An isoleucine sits on a strand of our target, the beta subunit of an aromatic-ring-hydroxylating dioxygenase from Gammaproteobacteria, and an 88-residue minibinder gathers a strand and a helix around it. All the structures and binding effects we will discuss are computed predictions, and none is an experimental result.

Here is the target: MNKISADAIQQIEQLNRDYICALDALDMPAWLACFNKQGQYTFIAEENYRRNFPIAFMLDDCYERLQDRVTQVVDIQSDSTEHYQTRHFTQLTSVTVADDGRYQAEFNYSVYYTRSDTKKTQLLCVGRYIDLIDISNASASYIDRKAVTDTNVLPRYVAYPV

And here is the starting binder: GVTKKSILLGKVGREIVESDDYKFDIVVNLYESPNANEWYFLDATIKIKSKKTGKIEINLADYEIPKSEDIDFVVSIILRQLKEYLLQ

Backbone model:
């Protein structure tokens, strides 16, 4: 706990802001830029995470999969007649030092969405981010971000990462 | 998730569930990503029919699974979770 500098906290928070702003703008290149070249992303229900069930909503277990995710979202945007606007709300809840100068961080998160056709806003999901972050080059990047949602079932099809 | 480029491998599960007010018909299909050698996609289509009005809604739940996994086991977990959600 005492090993964590204010600068490290600021960089962890800035990385998260860059991440959630990228998604809310649907700027997928900016989303990808948040990840280390060995980065991973998982979107998963709490039960499946806790019980180690290999069932995820999104499972990008290597950088190539993250790149494929970007392509997939861009294809959906160009081909889909149905779009929705997301809004992420987050709060950092803990940071600890991991081995070799990397940091483990957790955030609470909630995501709302507004359908473009109805203009109705609804809660999409609530949960926590569990992050492994590298701050070796004066800026932070994700080695791993797990978006763990409290429910097993989402209220709608999810086209974009959270 | 499942896209136009995903390759349908087949139906791997189905369950019909009823409450007092609704009938739910859950079908789980297995897909393979054309660019992914290590992953399967599962798409659960949930057809919801109101017994009072006859109105039909269709919901989707998409899942991504490592190819090394036992599909029957995974499908059983997904169907249980969906059933629990729908019957609350």

That isoleucine is target I55, which forms a hydrophobic patch with F53 and P54. The binder's helix covers the patch with F73, V74, I77 and I78, while its R80 and Q81 reach target E47. On the binder's fourth strand, E64 pairs backbone to backbone with target A56 and forms salt bridges to R65 and R69. We compare each mutant with the current lead, the best design so far, beginning with this one.

## E64->D and P66->E

We start on the fourth strand with E64->D and P66->E, and predicted affinity falls. The shorter aspartate keeps the hydrogen bonds and salt bridges but loses touch with target F57. Binder position 66 gives up its packing against target P54 and L59 and brings a negative charge near D61. Either cost could explain the result, and we keep the starting design.

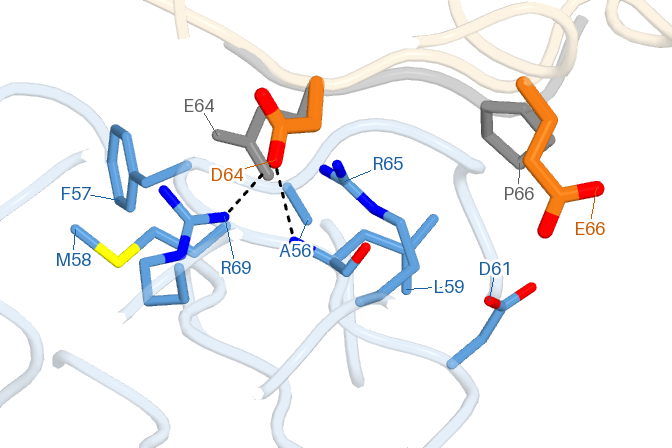
E64->D and P66->E, with old side chains in gray, new ones in orange, and target residues including F57, L59, D61, R65 and R69 in blue. The close-ups each come from a single predicted structure, whose polar contacts are dashed; the text goes by what most predictions agree on, which may be fewer bonds.

## D62->N and Q81->M

With D62->N on the fourth strand and Q81->M in the helix, predicted affinity falls sharply. Binder Q81 hydrogen-bonds to target E47 and N48, whereas methionine settles against F53 and I55. The new N62 only grazes target Y157, and the whole binder shifts, losing contacts with target Q72. The glutamine may help hold the helix in place, though this pair cannot prove it. Neither mutation stays.

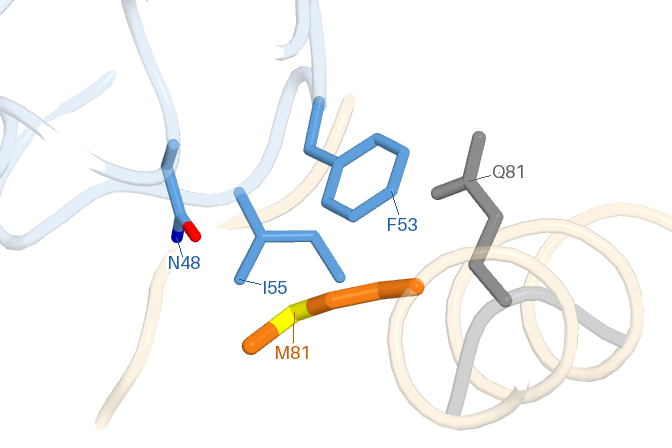
Q81->M near target N48, F53 and I55, with the old binder laid onto the new pose.

## E38->T and A61->R

Next come E38->T in a loop and A61->R on the fourth strand, and predicted affinity rises. Where alanine makes no lasting contact, arginine hydrogen-bonds to the backbone of target L154 and P155 and lies against R156. Its length and hydrogen-bond donors suit a loop with exposed carbonyls. Binder T38 only brushes target D61 and R65, but removing an acid near D61 may also help. This becomes the current lead.

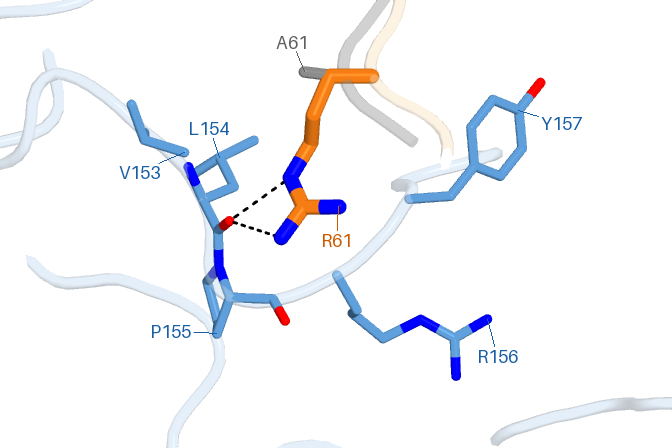
A61->R beside the target loop from V153 to Y157.

## K4->Y and L82->F

Combine K4->Y near the amino terminus with L82->F in the helix, and predicted affinity falls steeply. K4 has no steady partner in the current lead, and tyrosine merely skims target R69 and Q72. Phenylalanine loses the leucine's contact with target V153. Binder G1 and T3 also let go of target Q72, and binder R61 loses its bond to P155. Perhaps the rings fit poorly; we drop both.

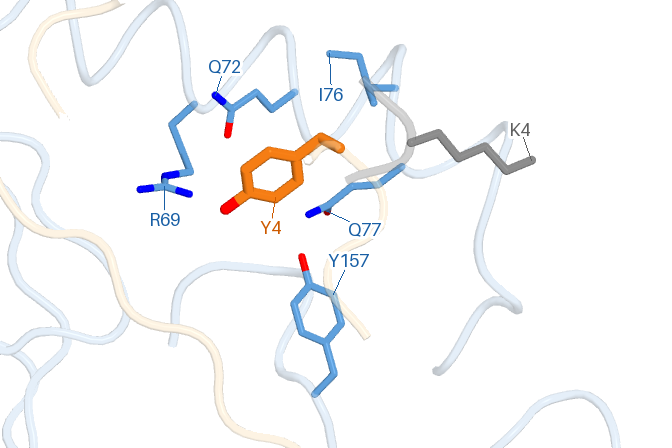
K4->Y near target R69, Q72 and I76, with the old binder laid onto the new pose.

## R61->Y and I77->L

For R61->Y with I77->L, predicted affinity falls. Tyrosine rests on target V153 without replacing the arginine's bonds to the loop backbone, and binder P66 slips off target P54. Leucine still covers target F53 and I55, so position 61 is the likelier cause. The current lead stands.

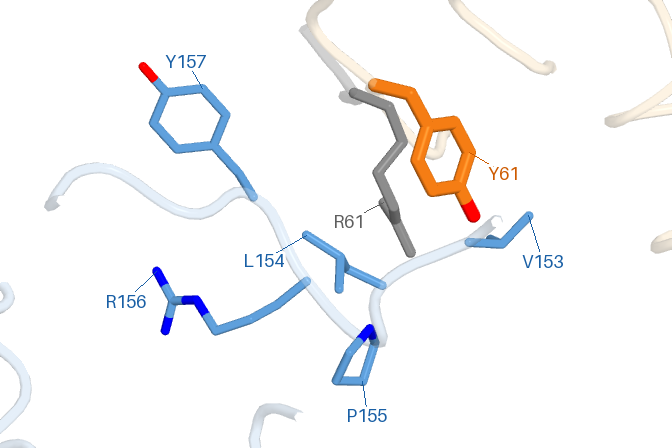
R61->Y with target V153, L154, P155, R156 and Y157.

## W39->I and E69->A

Now take W39->I on the third strand and E69->A in a loop: predicted affinity rises. In the current lead, tryptophan packs only against target R65, while isoleucine also meets L59. Nearby, binder A36 reaches target R65 and binder T38 hydrogen-bonds to D61, suggesting that a smaller side chain lets this loop settle. Alanine keeps the contact with target P54 without a charge. Some contacts with target Q72, F57 and I55 are lost, but both mutations go forward.

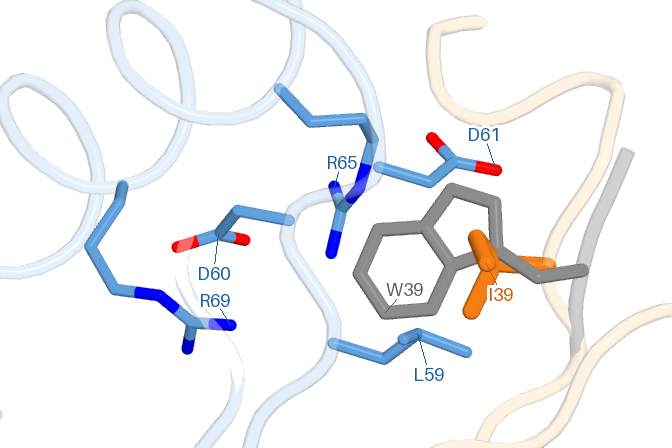
W39->I among target L59, D60, D61, R65 and R69.

## I78->M and Q81->I

When the helix receives I78->M and Q81->I, predicted affinity falls. Methionine still touches target I55. Isoleucine keeps the contact with target N152 but cannot hydrogen-bond to E47 or N48, and extra packing elsewhere does not compensate. That again points to a need for polar groups at binder position 81, and we keep neither change.

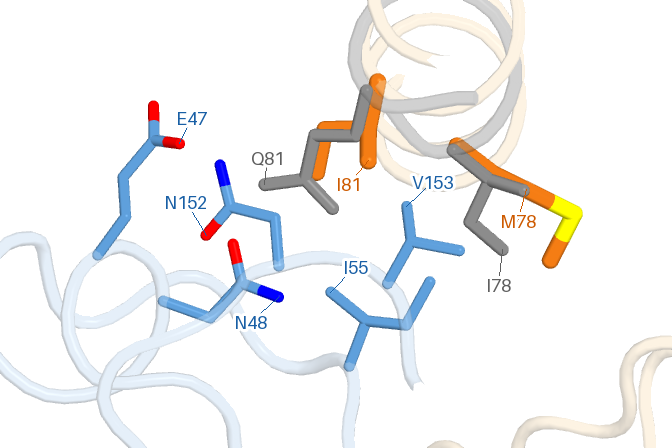
Q81->I and I78->M with target E47, N48, I55, N152 and V153.

## D62->L and F73->Y

D62->L and F73->Y leave predicted affinity about the same. Leucine loses the aspartate's contact with target Y157 and hardly reaches F57, while tyrosine lies against target F53 as phenylalanine does. Added packing by binder R61 and I65 may offset the loss. The current lead is unchanged.

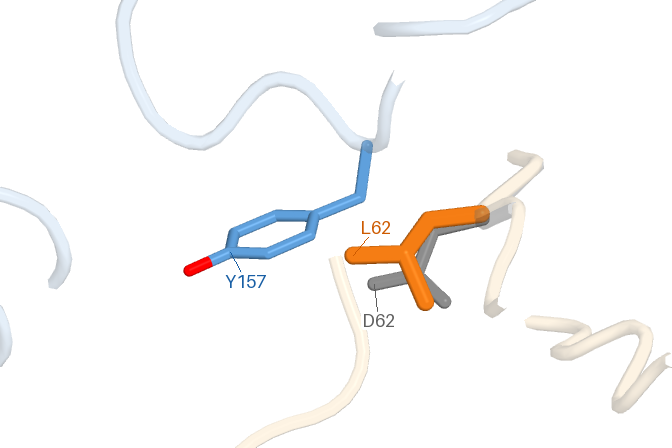
D62->L next to target Y157.

## I46->V and S68->G

With I46->V on the third strand and S68->G in a loop, predicted affinity holds steady. Neither position has a lasting contact with the target, before or after. Binder L60 picks up target Y157 to no evident benefit, so we move on without these mutations.

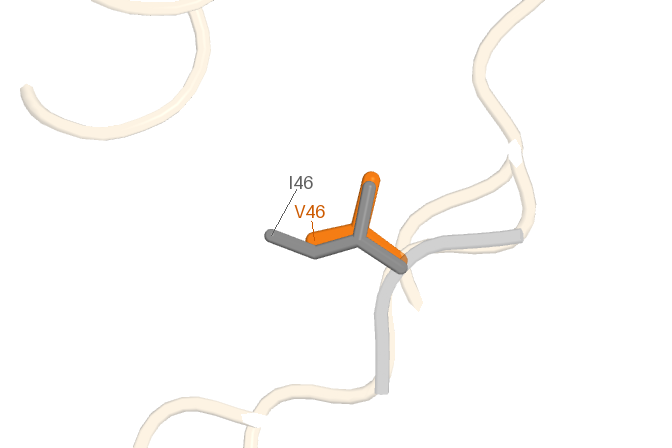
I46->V, with no target residue close enough to be drawn.

## I39->V and I77->V

Trim two isoleucines, I39->V and I77->V, and predicted affinity scarcely moves. Binder V39 still meets target L59 and R65, and binder V77 still meets F53 and I55. A shorter branched side chain seems sufficient at both places, but the current lead keeps its isoleucines.

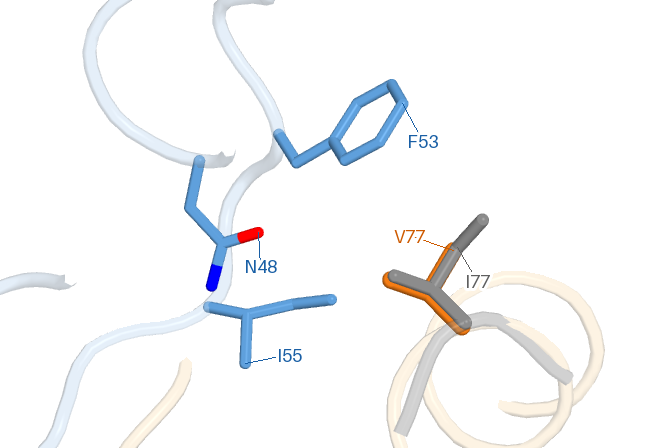
I77->V with target N48, F53 and I55.

## D62->Y and I77->H

After D62->Y and I77->H, predicted affinity is essentially level. Tyrosine takes over the contact with target Y157. Histidine keeps target F53 but loses I55, while binder F73 gains target P54. Position 77 appears forgiving, perhaps because its helix neighbors still cover I55. We stay with the current lead.

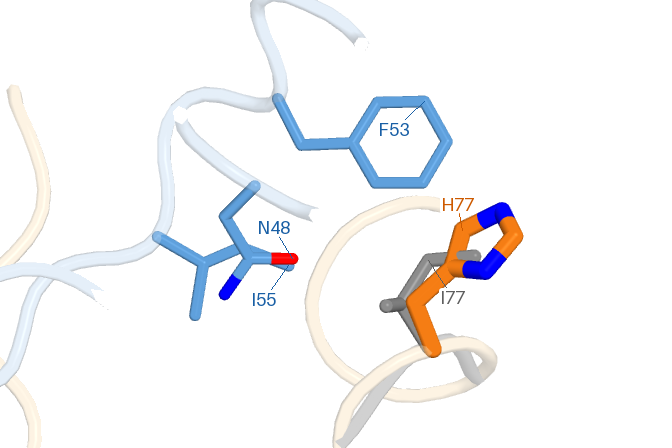
I77->H beside target N48, F53 and I55.

## I78->Y and R80->K

The helix mutations I78->Y and R80->K bring a large fall in predicted affinity. Tyrosine keeps only a glancing contact with target I55, and lysine, despite its charge, does not preserve the salt bridge to E47. Binder Q81 also loses target E47 and N152, and binder R61 comes off R156. An oversized ring, the missing arginine or both may unsettle the helix's contacts. Both mutations are discarded.

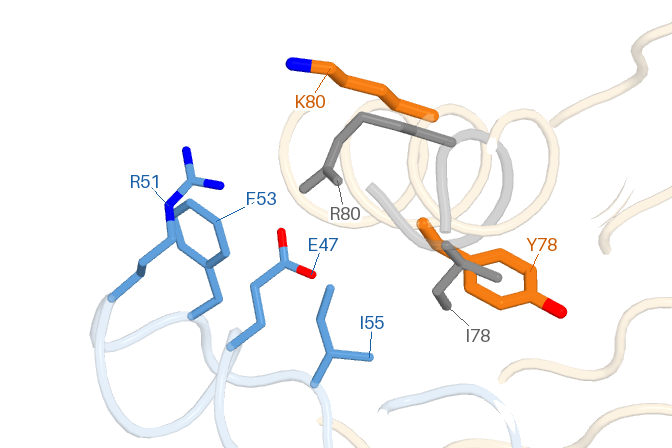
R80->K and I78->Y with target E47, R51, F53 and I55.

## F41->M and D62->E

Pairing F41->M on the third strand with D62->E makes little difference to predicted affinity. Methionine gives up only a faint touch on target R65, and glutamate lies against target Y157 as aspartate does. Neither is carried forward.

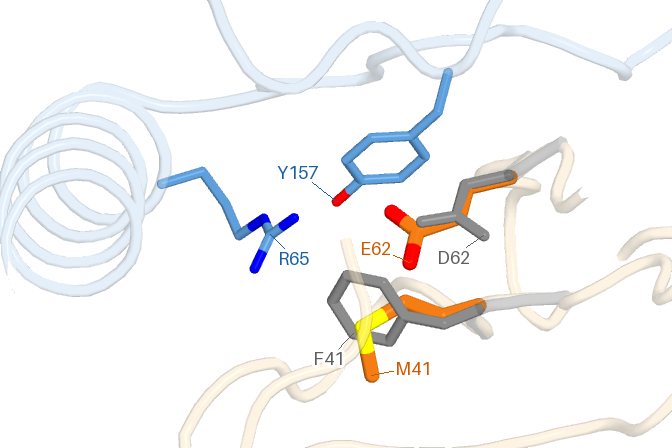
D62->E and F41->M with target R65 and Y157.

## I39->V and S76->A

I39->V returns, now with S76->A in the helix, and predicted affinity stays about where it is. Valine again keeps target L59 and R65, and binder position 76 has no steady partner in either form. The current lead remains.

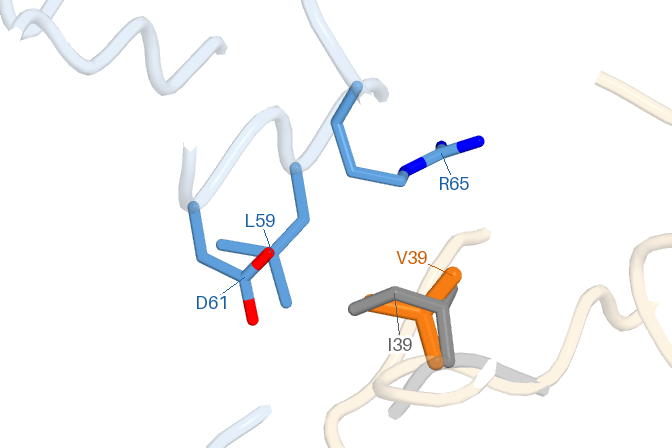
I39->V near target L59, D61 and R65.

## T38->E and R61->P

In the mutant with T38->E and R61->P, predicted affinity falls. Glutamate loses the threonine's hydrogen bond to target D61, which may repel it, and binder A36 leaves target R65. Proline packs against target L154, R156 and Y157 but has no hydrogen to donate to the loop backbone. Either lost polar interaction could be responsible, and we keep neither mutation.

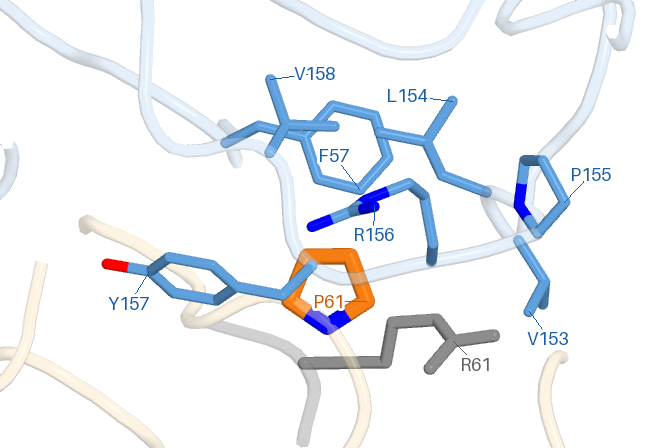
R61->P with target F57 and the stretch from V153 to V158.

## What this target asks of a binder

The best design overall carries E38->T, W39->I, A61->R and E69->A. Its predicted affinity is far above the start's, and its interface is modelled with confidence.

Here is its sequence: GVTKKSILLGKVGREIVESDDYKFDIVVNLYESPNANTIYFLDATIKIKSKKTGKIEINLRDYEIPKSADIDFVVSIILRQLKEYLLQ

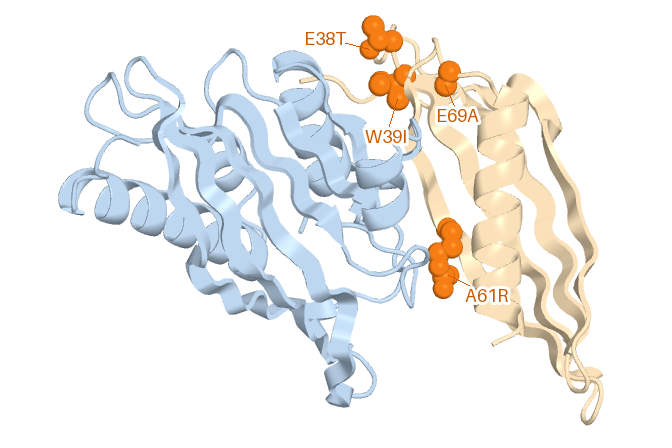
The final complex, with the target in pale blue, the binder in pale orange, and side chains that differ from the start as orange spheres.

The predictions favor hydrophobic cover for target F53 and I55, supplied by binder Y63, F73, V74, I77 and I78, with P66 and A69 against target P54. Binder E64 pairs with the target's strand and offers an acid to R65 and R69.

Around that core, they favor specific polar partners: arginine at binder position 61 for the backbone of target L154 and P155, glutamine at 81 for target E47 and N48, and arginine at 80 for E47. Near target L59, D61 and R65, they favor threonine at 38 and a compact branched residue, isoleucine or valine, at 39. Binder positions 62 and 77 accept varied side chains.

Because the mutations come in pairs, individual blame is an inference. Still, the predictions argue against acids at binder positions 38 and 66, near target D61, against aromatic rings at 4, 78 and 82, and against trading the hydrogen bonds at 61 or 81 for packing alone.